# A nanobody against a PIN-like protein: reading the interface one trial at a time

One leucine made a natural landmark for this site. It sat on a loop of the target, with acidic residues before it and an exposed strand after it, and it touched both the framework and the binding loops of the starting nanobody. The target was a DUF5615 family PIN-like protein from Bacteroidota.

Every structure and every binding effect described here was computed; none of these proteins was made or tested in a laboratory.

Target sequence: MKILFDQNISFRLVNRVKDIFPLAHQVREVGIENFSDREIWLYAQKENYIIVTFDSDFYDFSVIWGQPPKIILIKSFNQTSDNIEGLLRKHLKTIHAFSEDEELACLEIIDRASKK

Starting nanobody, the first template: QVQLQESGGGLVQAGGSLRLSCAASGSVFRFYNMGWYRQAPGKEREQVAGITSDGVIVYADSVKGRFTISRDNDTVYLQMNSLKPEDTAVYYCAAAHEDNARFGRDMEYWGQGTQVTVSS

The predicted pose of the binder on its target:
Amino acid sequence: MKILFDQNISFRLVNRVKDIFPLAHQVREVGIENFSDREIWLYAQKENYIIVTFDSDFYDFSVIWGQPPKIILIKSFNQTSDNIEGLLRKHLKTIHAFSEDEELACLEIIDRASKK
Amino acid sequence: QVQLQESGGGLVQAGGSLRLSCAASGSVFRFYNMGWYRQAPGKEREQVAGITSDGVIVYADSVKGRFTISRDNDTVYLQMNSLKPEDTAVYYCAAAHEDNARFGRDMEYWGQGTQVTVSS
């Protein structure tokens, strides 16, 4: 699967997760950092990316226009690269199942301080 | 033996809201993935929302932004806002152990369903 990280997600994180997402890029790596959120959404649709973001605006676009692209929204107060990497690795199997589902459009990773 | 019981369905006008609840009994639900599904007359059952045992939430296109899934130990909820006539369906709660299924129609346990009818 191809992952497009929004520009608020650091290059350090993108490089560190290449072992699990070898086709991952950040918006600045593909030269679209100055695109509007709508333009980024359309780029991801055309290029078959799943968008990973902290920004609920992509969530809102998924509501209006549907998939593709699928949206992964990360909800965390701790947005350090180490923490976000941990969340992605923890939920890797679920992210893969989501990417293969034909009906689900949005996935939310909710970082709670306590275990379930 | 796992049992699921839905409640909160009914008749509501378009633009209105309903909150569905699903009470689960008979197991330790901390380790279960849970979800809400619906089936309209003449259509296949579809998943509208899911919540995994480890806290990941998913939504279908058709309900995103209007529906919110949540859980509290052994109860899962579906808050349905801005309801439309096309949301009219029987809504089902479903569960599966985290090792067996995450999403889709392979869920292990199903409630009997609750009718939601949205009038124009």

Numbering was sequential along each chain. The landmark was target Leu104. On one side of it lay a helical surface with Lys90, His91, Thr94, Ala97 and Phe98; on the other ran the strand from Ala105 to Ile110. In the starting pose, binder Phe103, in CDR3, packed against Thr94, Ala97, Phe98 and Leu104. The CDR2 loop paired with the strand through its backbone, while binder Asp54 hydrogen-bonded to His91.

## CDR2 and CDR3 across the helix and strand

Trial 1 combined Arg30Ile, Asp54Val, Tyr59Asn and Arg105Gly. The set was strongly disfavored by the calculation, and the template stayed. Arg30 and Arg105 had made no steady contact, but Asp54 had bonded to His91 and Tyr59 had paired with Ala105 and Cys106. No trustworthy pose emerged for the variant. Valine cannot make a side-chain hydrogen bond, which may have contributed.

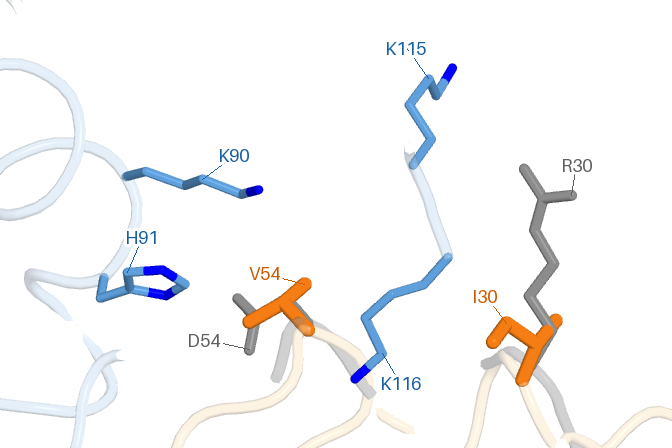
Close-up of Asp54Val and Arg30Ile laid onto the earlier design's pose, with old side chains gray, new ones orange, and target residues Lys90, His91, Lys115 and Lys116 blue. Only one of the repeated predictions is pictured each time, with dashes for its possible hydrogen bonds; the discussion ignores those that don't recur across predictions.

Trial 2 took the same template and made Phe103Leu with Arg105Tyr. This pair was expected to reduce affinity greatly, so it was set aside. Phe103 had covered the helix and Leu104, whereas Arg105 had no lasting partner. The variant's placement was too uncertain to read new contacts. Leucine's smaller, non-aromatic side chain perhaps filled the site less well.

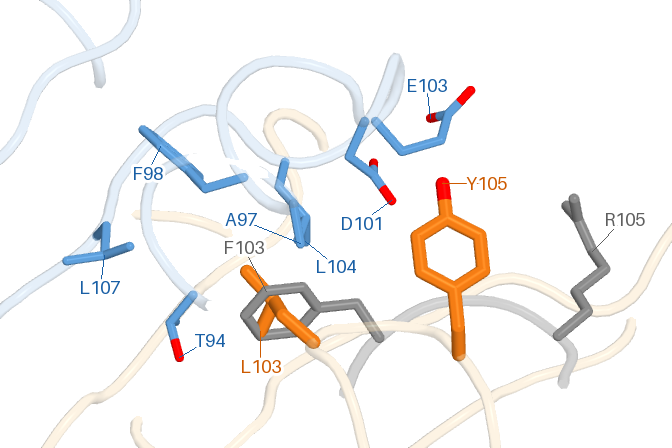
Close-up of Phe103Leu and Arg105Tyr near target residues Thr94, Ala97, Phe98, Asp101, Glu103, Leu104 and Leu107.

Trial 3 made a single substitution, Tyr59Arg, in CDR2. It was disfavored by the calculation, and the template was kept. The backbone pairing with Ala105 and Cys106 survived. The arginine also packed on the target's own Tyr59 and formed a salt bridge with Glu108, while binder Lys64 lost its packing on Val63 and Cys106. These contacts did not clearly explain the poorer prediction.

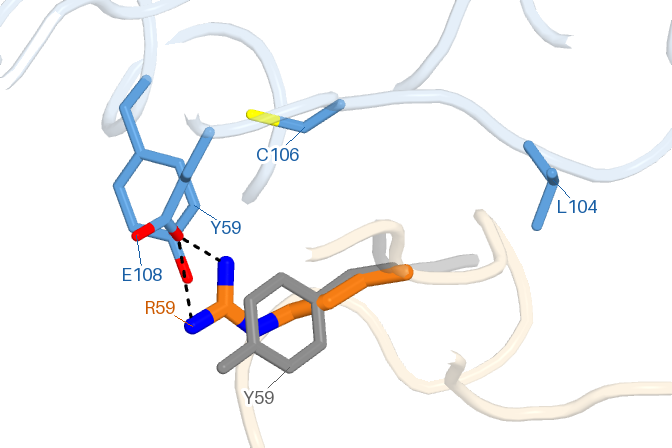
Close-up of binder Tyr59Arg with target residues Tyr59, Leu104, Cys106 and Glu108.

## The aromatic contact in CDR3

Trial 4 paired Ser53Gln with Phe103Val. The calculation disfavored it, leaving the template unchanged. Position 53 had no steady contact before or after. Val103 kept only Thr94, probably because its side chain was too small to cover the rest. Elsewhere, Asp54 exchanged its bond to His91 for packing on Lys90, Asp61 left Gly66, and Arg102 left Lys93. New backbone pairing between Gly55 and Ile110, and packing of Lys64 on Ala105, came with no predicted benefit overall.

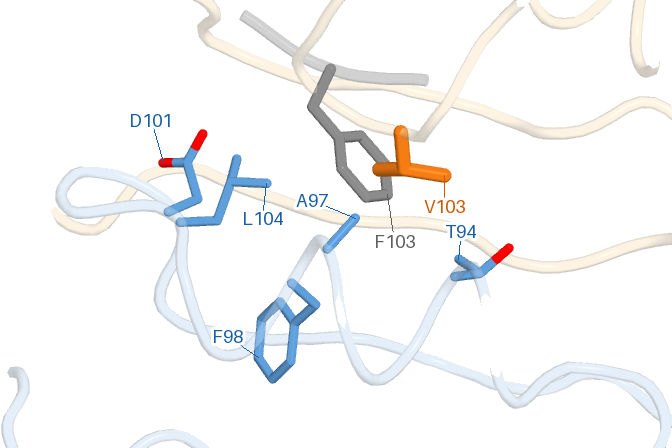
Close-up of Phe103Val with target residues Thr94, Ala97, Phe98, Asp101 and Leu104.

Trial 5 brought together Arg30Trp, Ile57Tyr, Tyr59Val and Phe103Met. A large loss of affinity was predicted, and none of the four was carried forward. Ile57 had paired with Glu108 through its backbone and packed on Ile110; Tyr59 had paired with the neighboring strand residues. The variant's pose could not be trusted, so the cause could not be assigned. Replacing aromatic Phe103 with flexible methionine may have been one cost.

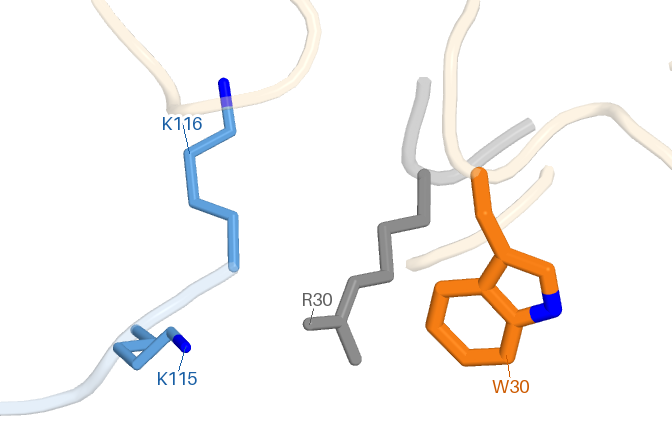
Close-up of Arg30Trp laid onto the earlier design's pose, with target residues Lys115 and Lys116.

Trial 6 introduced Asp54Leu, Val56Ile, Phe103Leu and Arg105His. The combination was strongly disfavored by the calculation; the template remained in place. Val56 had packed on His91, Thr94 and Leu107, beside the Asp54 contact with His91. With no reliable pose, the new side chains' partners were unknown. Leucine at 54 removed both charge and hydrogen-bonding ability, a plausible but unproven contribution.

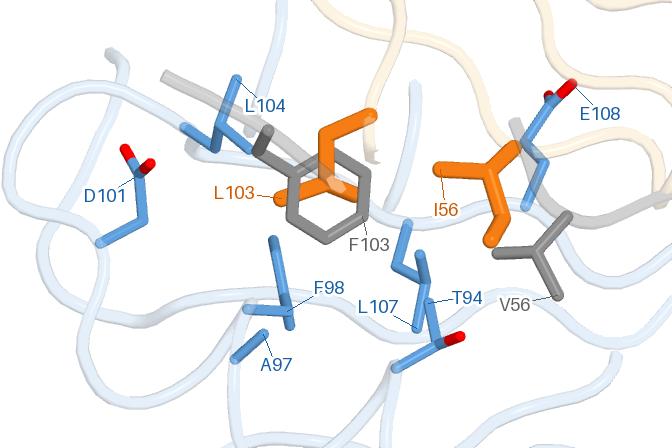
Close-up of Val56Ile and Phe103Leu near target residues Thr94, Ala97, Phe98, Asp101, Leu104, Leu107 and Glu108.

Trial 7 tested Phe103Leu alone. Even alone, it was expected to reduce affinity greatly, and the template held. Leu103 still reached Thr94, Ala97, Phe98 and Leu104, so the list of partners did not explain the result. The loss of aromatic surface may have mattered. Around it, Asp54 lost its bond to His91 but packed on Lys90, Val56 left Thr94, and Asp61 left Gly66. Gly55 gained backbone pairing with Ile110, and Lys64 gained packing on Ala105.

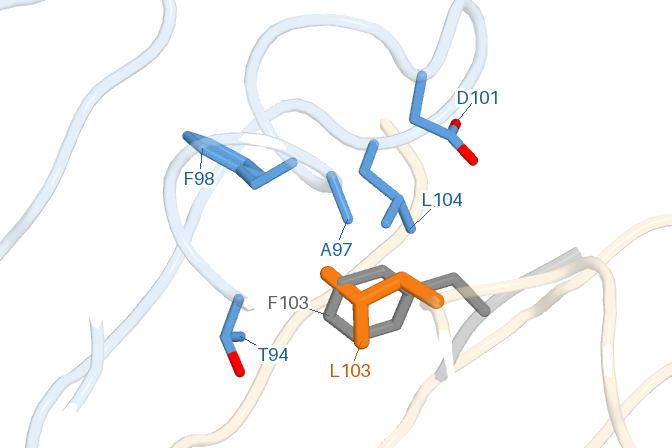
Close-up of Phe103Leu with target residues Thr94, Ala97, Phe98, Asp101 and Leu104.

## The CDR2 turn near His91

Trial 8 joined Arg30Ile, Asp54His, Gly55Leu and Tyr59Asp. It was strongly disfavored by the calculation, and the template was retained. Gly55 had only grazed Glu108, Ile110 and Arg112, while Tyr59 had paired with the strand. The variant lacked a dependable pose. An aspartate at 59 would have brought negative charge toward the region of Glu108, a possible penalty among several changes.

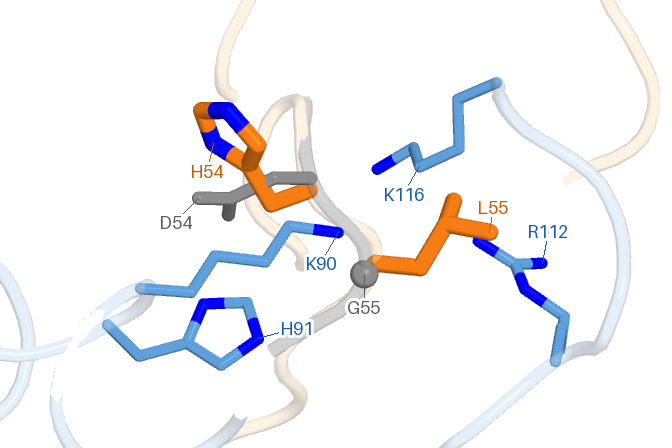
Close-up of Asp54His and Gly55Leu laid onto the earlier design's pose, with target residues Lys90, His91, Arg112 and Lys116.

Trial 9 changed four neighbors: Ser53Gly, Asp54Lys, Gly55Ala and Val56Leu. A large reduction in affinity was expected, so the template did not move. Asp54 and Val56 had supplied the main side-chain contacts here, both touching His91. Their replacements could not be placed confidently. Lys54 reversed the charge near target Lys90, and repulsion may have played a part.

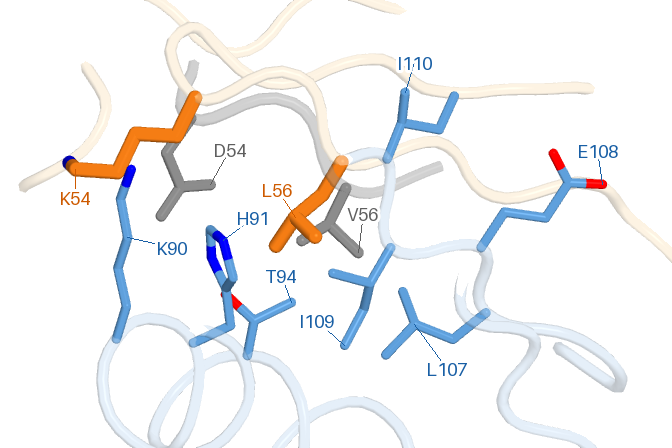
Close-up of Val56Leu and Asp54Lys near target residues Lys90, His91, Thr94, Leu107, Glu108, Ile109 and Ile110.

## The CDR3 approach to Lys93

Trial 10 made one substitution, Arg102Pro. It was favored by the calculation and became the new template. Arg102 had packed on Lys93 and Thr94 and hydrogen-bonded to Thr94; Pro102 made only light contact with Thr94 and Ala97. Fewer interactions thus accompanied a better prediction. One possible reason was the removal of a positive side chain from beside positive Lys93.

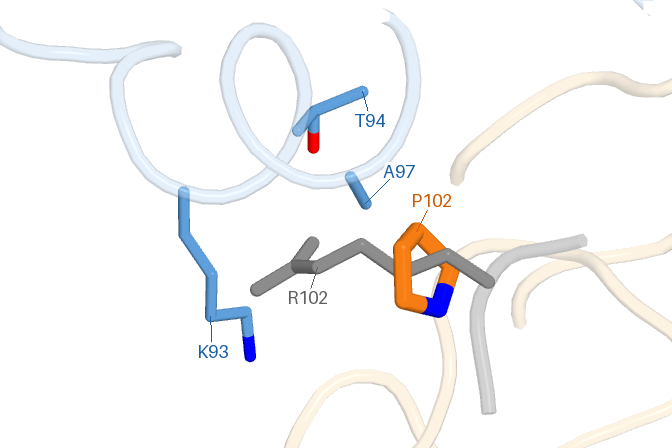
Close-up of Arg102Pro with target residues Lys93, Thr94 and Ala97.

Trial 11, built on the Pro102 template, combined Val56Ala, Tyr59Phe, Glu98Ser and Asn100Gly. It was expected to reduce affinity, and that template stayed. Ala56 only skimmed His91, Thr94, Leu107 and Glu108, where valine had packed firmly on the first three; its smaller side chain may have been a cost. Phe59 preserved the strand pairing. Ser98 lightly met Lys93, and Gly100 gained a backbone hydrogen bond to that lysine, replacing Asn100's slight contact.

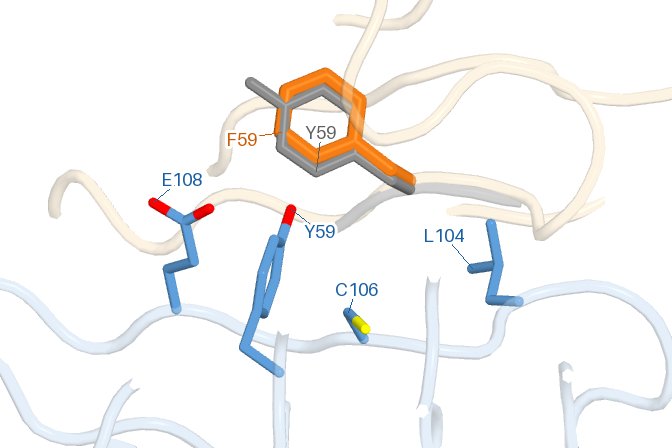
Close-up of binder Tyr59Phe with target residues Tyr59, Leu104, Cys106 and Glu108.

Trial 12 applied Ser53Ala, Asp54Leu, Gly55Gln and Phe103Leu. The calculation strongly disfavored this set, and the Pro102 template remained. Ala53 lost a backbone bond to Arg112. Leu54 packed on Lys90 as well as His91, Gln55 paired with Ile110 and packed there and on Arg112, and Leu103 added Thr94 to Ala97, Phe98 and Leu104. Arg105 gained a salt bridge with Asp101, and binder Glu46 no longer sat close to like-charged Glu103. Against that, Gln47 left Leu104 and Tyr59 lost its pairing with Ala105. Losing Phe103's aromatic ring may again have counted.

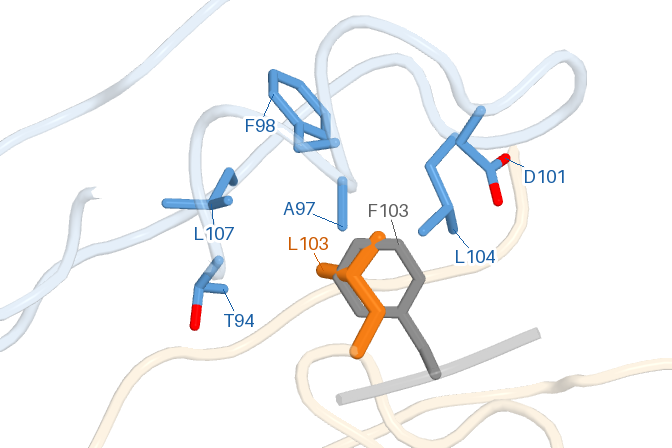
Close-up of Phe103Leu near target residues Thr94, Ala97, Phe98, Asp101, Leu104 and Leu107.

## The strand edge and its neighbors

Trial 13 made Asp54His, Val58Tyr, Tyr59Glu and Asp99Ser. It was strongly disfavored by the calculation, with no change of template. Val58 had packed on Leu104 and Leu107, Asp54 on His91, and Asp99 had lightly touched Lys93. The variant's pose was unreliable. Tyrosine was much larger than Val58, so crowding was possible, though the other substitutions could equally have contributed.

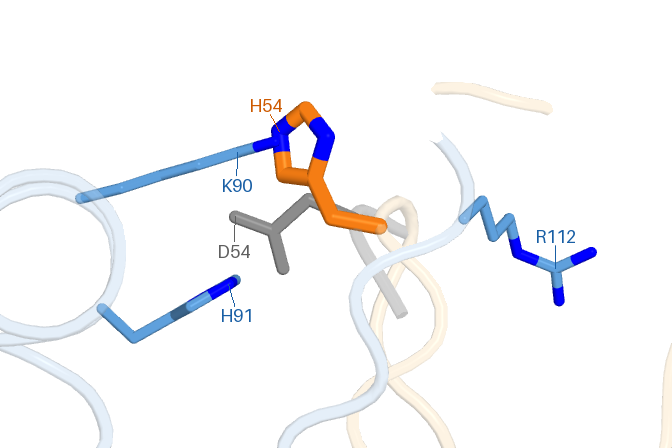
Close-up of Asp54His with target residues Lys90, His91 and Arg112.

Trial 14 returned to Tyr59Arg, now alone on the Pro102 template. Reduced affinity was predicted, and the template was kept. Arg59 maintained backbone pairing with Ala105 and Cys106, but no salt bridge appeared. Asp54 lost packing on His91, and Lys64 lost packing on Ser62 and Val63. Those losses accompanied the poorer prediction without proving its cause.

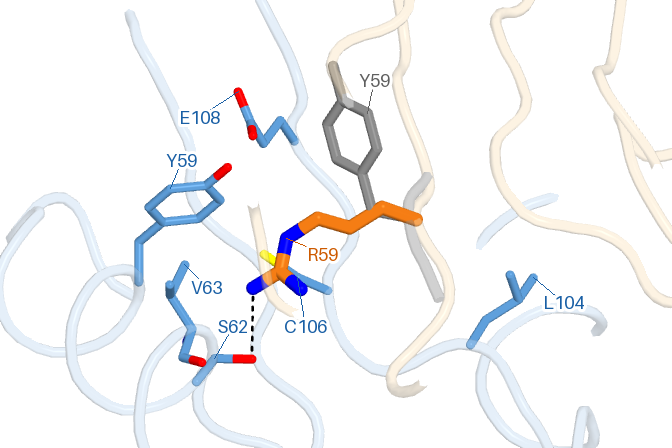
Close-up of binder Tyr59Arg with target residues Tyr59, Ser62, Val63, Leu104, Cys106 and Glu108.

Trial 15 placed Phe103Leu by itself on the same template. It was disfavored by the calculation, and Phe103 stayed. The phenylalanine had packed on Ala97, Phe98 and Leu104; leucine packed only on Thr94. The smaller, non-aromatic side chain probably covered this surface less completely.

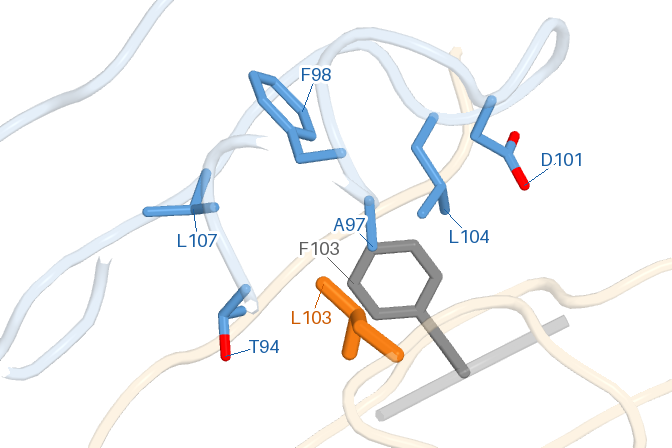
Close-up of Phe103Leu with target residues Thr94, Ala97, Phe98, Asp101, Leu104 and Leu107.

Trial 16 combined Ile57Leu, Val58Ala, Tyr59Arg and Asn100Gly. The set was expected to enhance affinity, and all four joined Pro102 in a new template. Leu57 kept its backbone bond to Glu108 and packed on Glu108 and Ile110. Ala58 kept Leu104 but gave up Leu107, which Phe103 now contacted. Arg59 held the strand pairing and both packed on and hydrogen-bonded to target Tyr59. Gly100 gained a backbone bond to Lys93, and Val56 reached Ile109. Lys64 lost its packing on Ser62, Val63 and Cys106. The contacts did not reveal which substitution deserved credit.

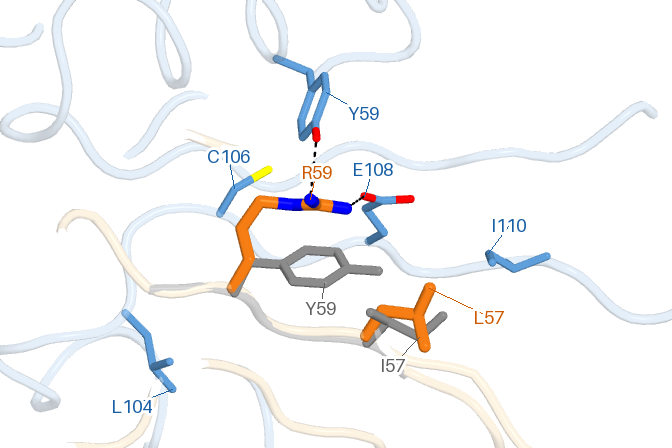
Close-up of binder Tyr59Arg and Ile57Leu with target residues Tyr59, Leu104, Cys106, Glu108 and Ile110.

## From Lys93 to the acidic loop

Trial 17 altered this template with Asp54Phe, Ala58Pro, Asp99Trp and Gly100Ala. It was strongly disfavored by the calculation, and the template survived intact. Asp54 had again bonded to His91, Ala58 had packed on Leu104, and Asp99 and Gly100 had each made a backbone hydrogen bond to Lys93. No dependable pose showed what replaced them. Phenylalanine could not supply Asp54's charge or side-chain hydrogen bond, one possible cost.

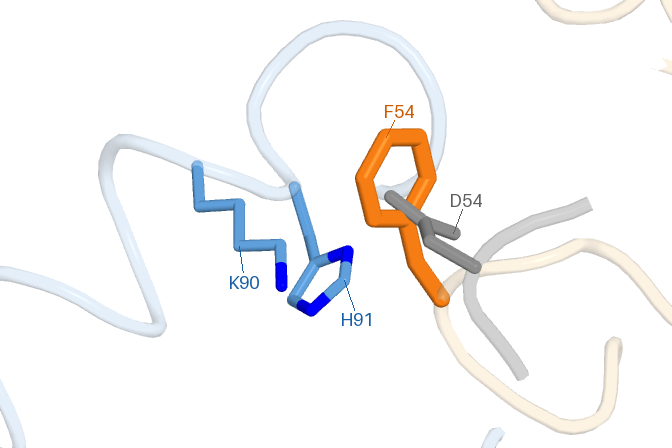
Close-up of Asp54Phe laid onto the earlier design's pose, with target residues Lys90 and His91.

Trial 18 paired Leu57Ile with Arg105His. Enhanced affinity was expected, and both substitutions were carried forward. Ile57 kept the backbone bond to Glu108 but lost leucine's packing on Glu108 and Ile110. His105 replaced an arginine salt bridge to Glu103 with a hydrogen bond. Gln47 gained hydrogen bonds to Asp101 and Glu103, plus packing on Glu103, while Phe103 left Phe98. The extra polar contacts with the acidic loop may have helped, but the pair was not separated.

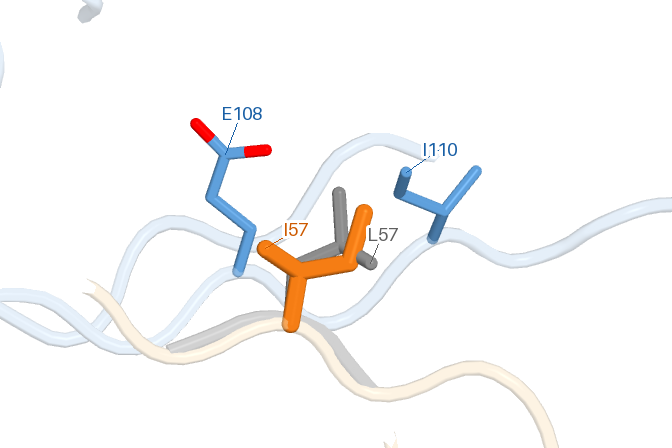
Close-up of Leu57Ile with target residues Glu108 and Ile110.

## What this target wants from a binder

The design from trial 18 was the overall best, and the calculation favored it far above the start. It differed by Val58Ala, Tyr59Arg, Asn100Gly, Arg102Pro and Arg105His; position 57 had returned to isoleucine.

Final nanobody: QVQLQESGGGLVQAGGSLRLSCAASGSVFRFYNMGWYRQAPGKEREQVAGITSDGVIARADSVKGRFTISRDNDTVYLQMNSLKPEDTAVYYCAAAHEDGAPFGHDMEYWGQGTQVTVSS

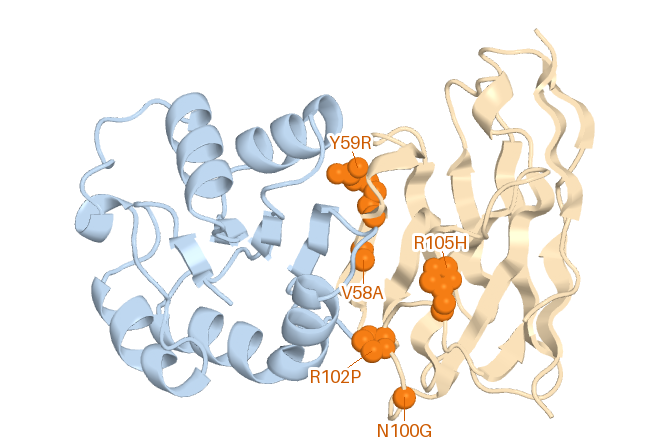
The whole final complex, with the target pale blue, the binder pale orange, and side chains that differ from the start shown as orange spheres.

The clearest lesson lay at binder position 103. The predictions favored phenylalanine against Thr94, Leu104 and nearby hydrophobic surface; leucine alone was disfavored on two templates, and valine and methionine fared poorly in combinations. Position 102 favored proline over arginine beside Lys93, the one gain isolated to a single substitution.

In CDR2, the predictions supported keeping Asp54 near His91 and compact, hydrophobic Val56 beside Thr94 and Leu107. Every replacement at either position appeared in a disfavored set, but always with other changes. Gly55 also deserved caution: leucine, alanine and glutamine there all belonged to strongly disfavored sets.

Along the strand, positions 57 and 59 mattered for backbone pairing with Glu108, Ala105 and Cys106. Isoleucine suited 57 in the final design, and small alanine at 58 fitted against Leu104. Arg59 depended on context: disfavored alone on two templates, it belonged to the favored set in trial 16. Acidic residues at 59 appeared only in strongly disfavored sets.

Near Lys93, Asp99 and Gly100 offered backbone hydrogen bonds, although glycine at 100 had also appeared in a disfavored set. Near Asp101 and Glu103, polar Gln47 and His105 looked suitable in the final setting; histidine's earlier appearance in a failed combination argued against treating it as a universal improvement. Overall, the predictions favored an aromatic anchor, preserved strand pairing and polar partners for the acidic loop, and warned against judging a substitution by the number of its contacts alone.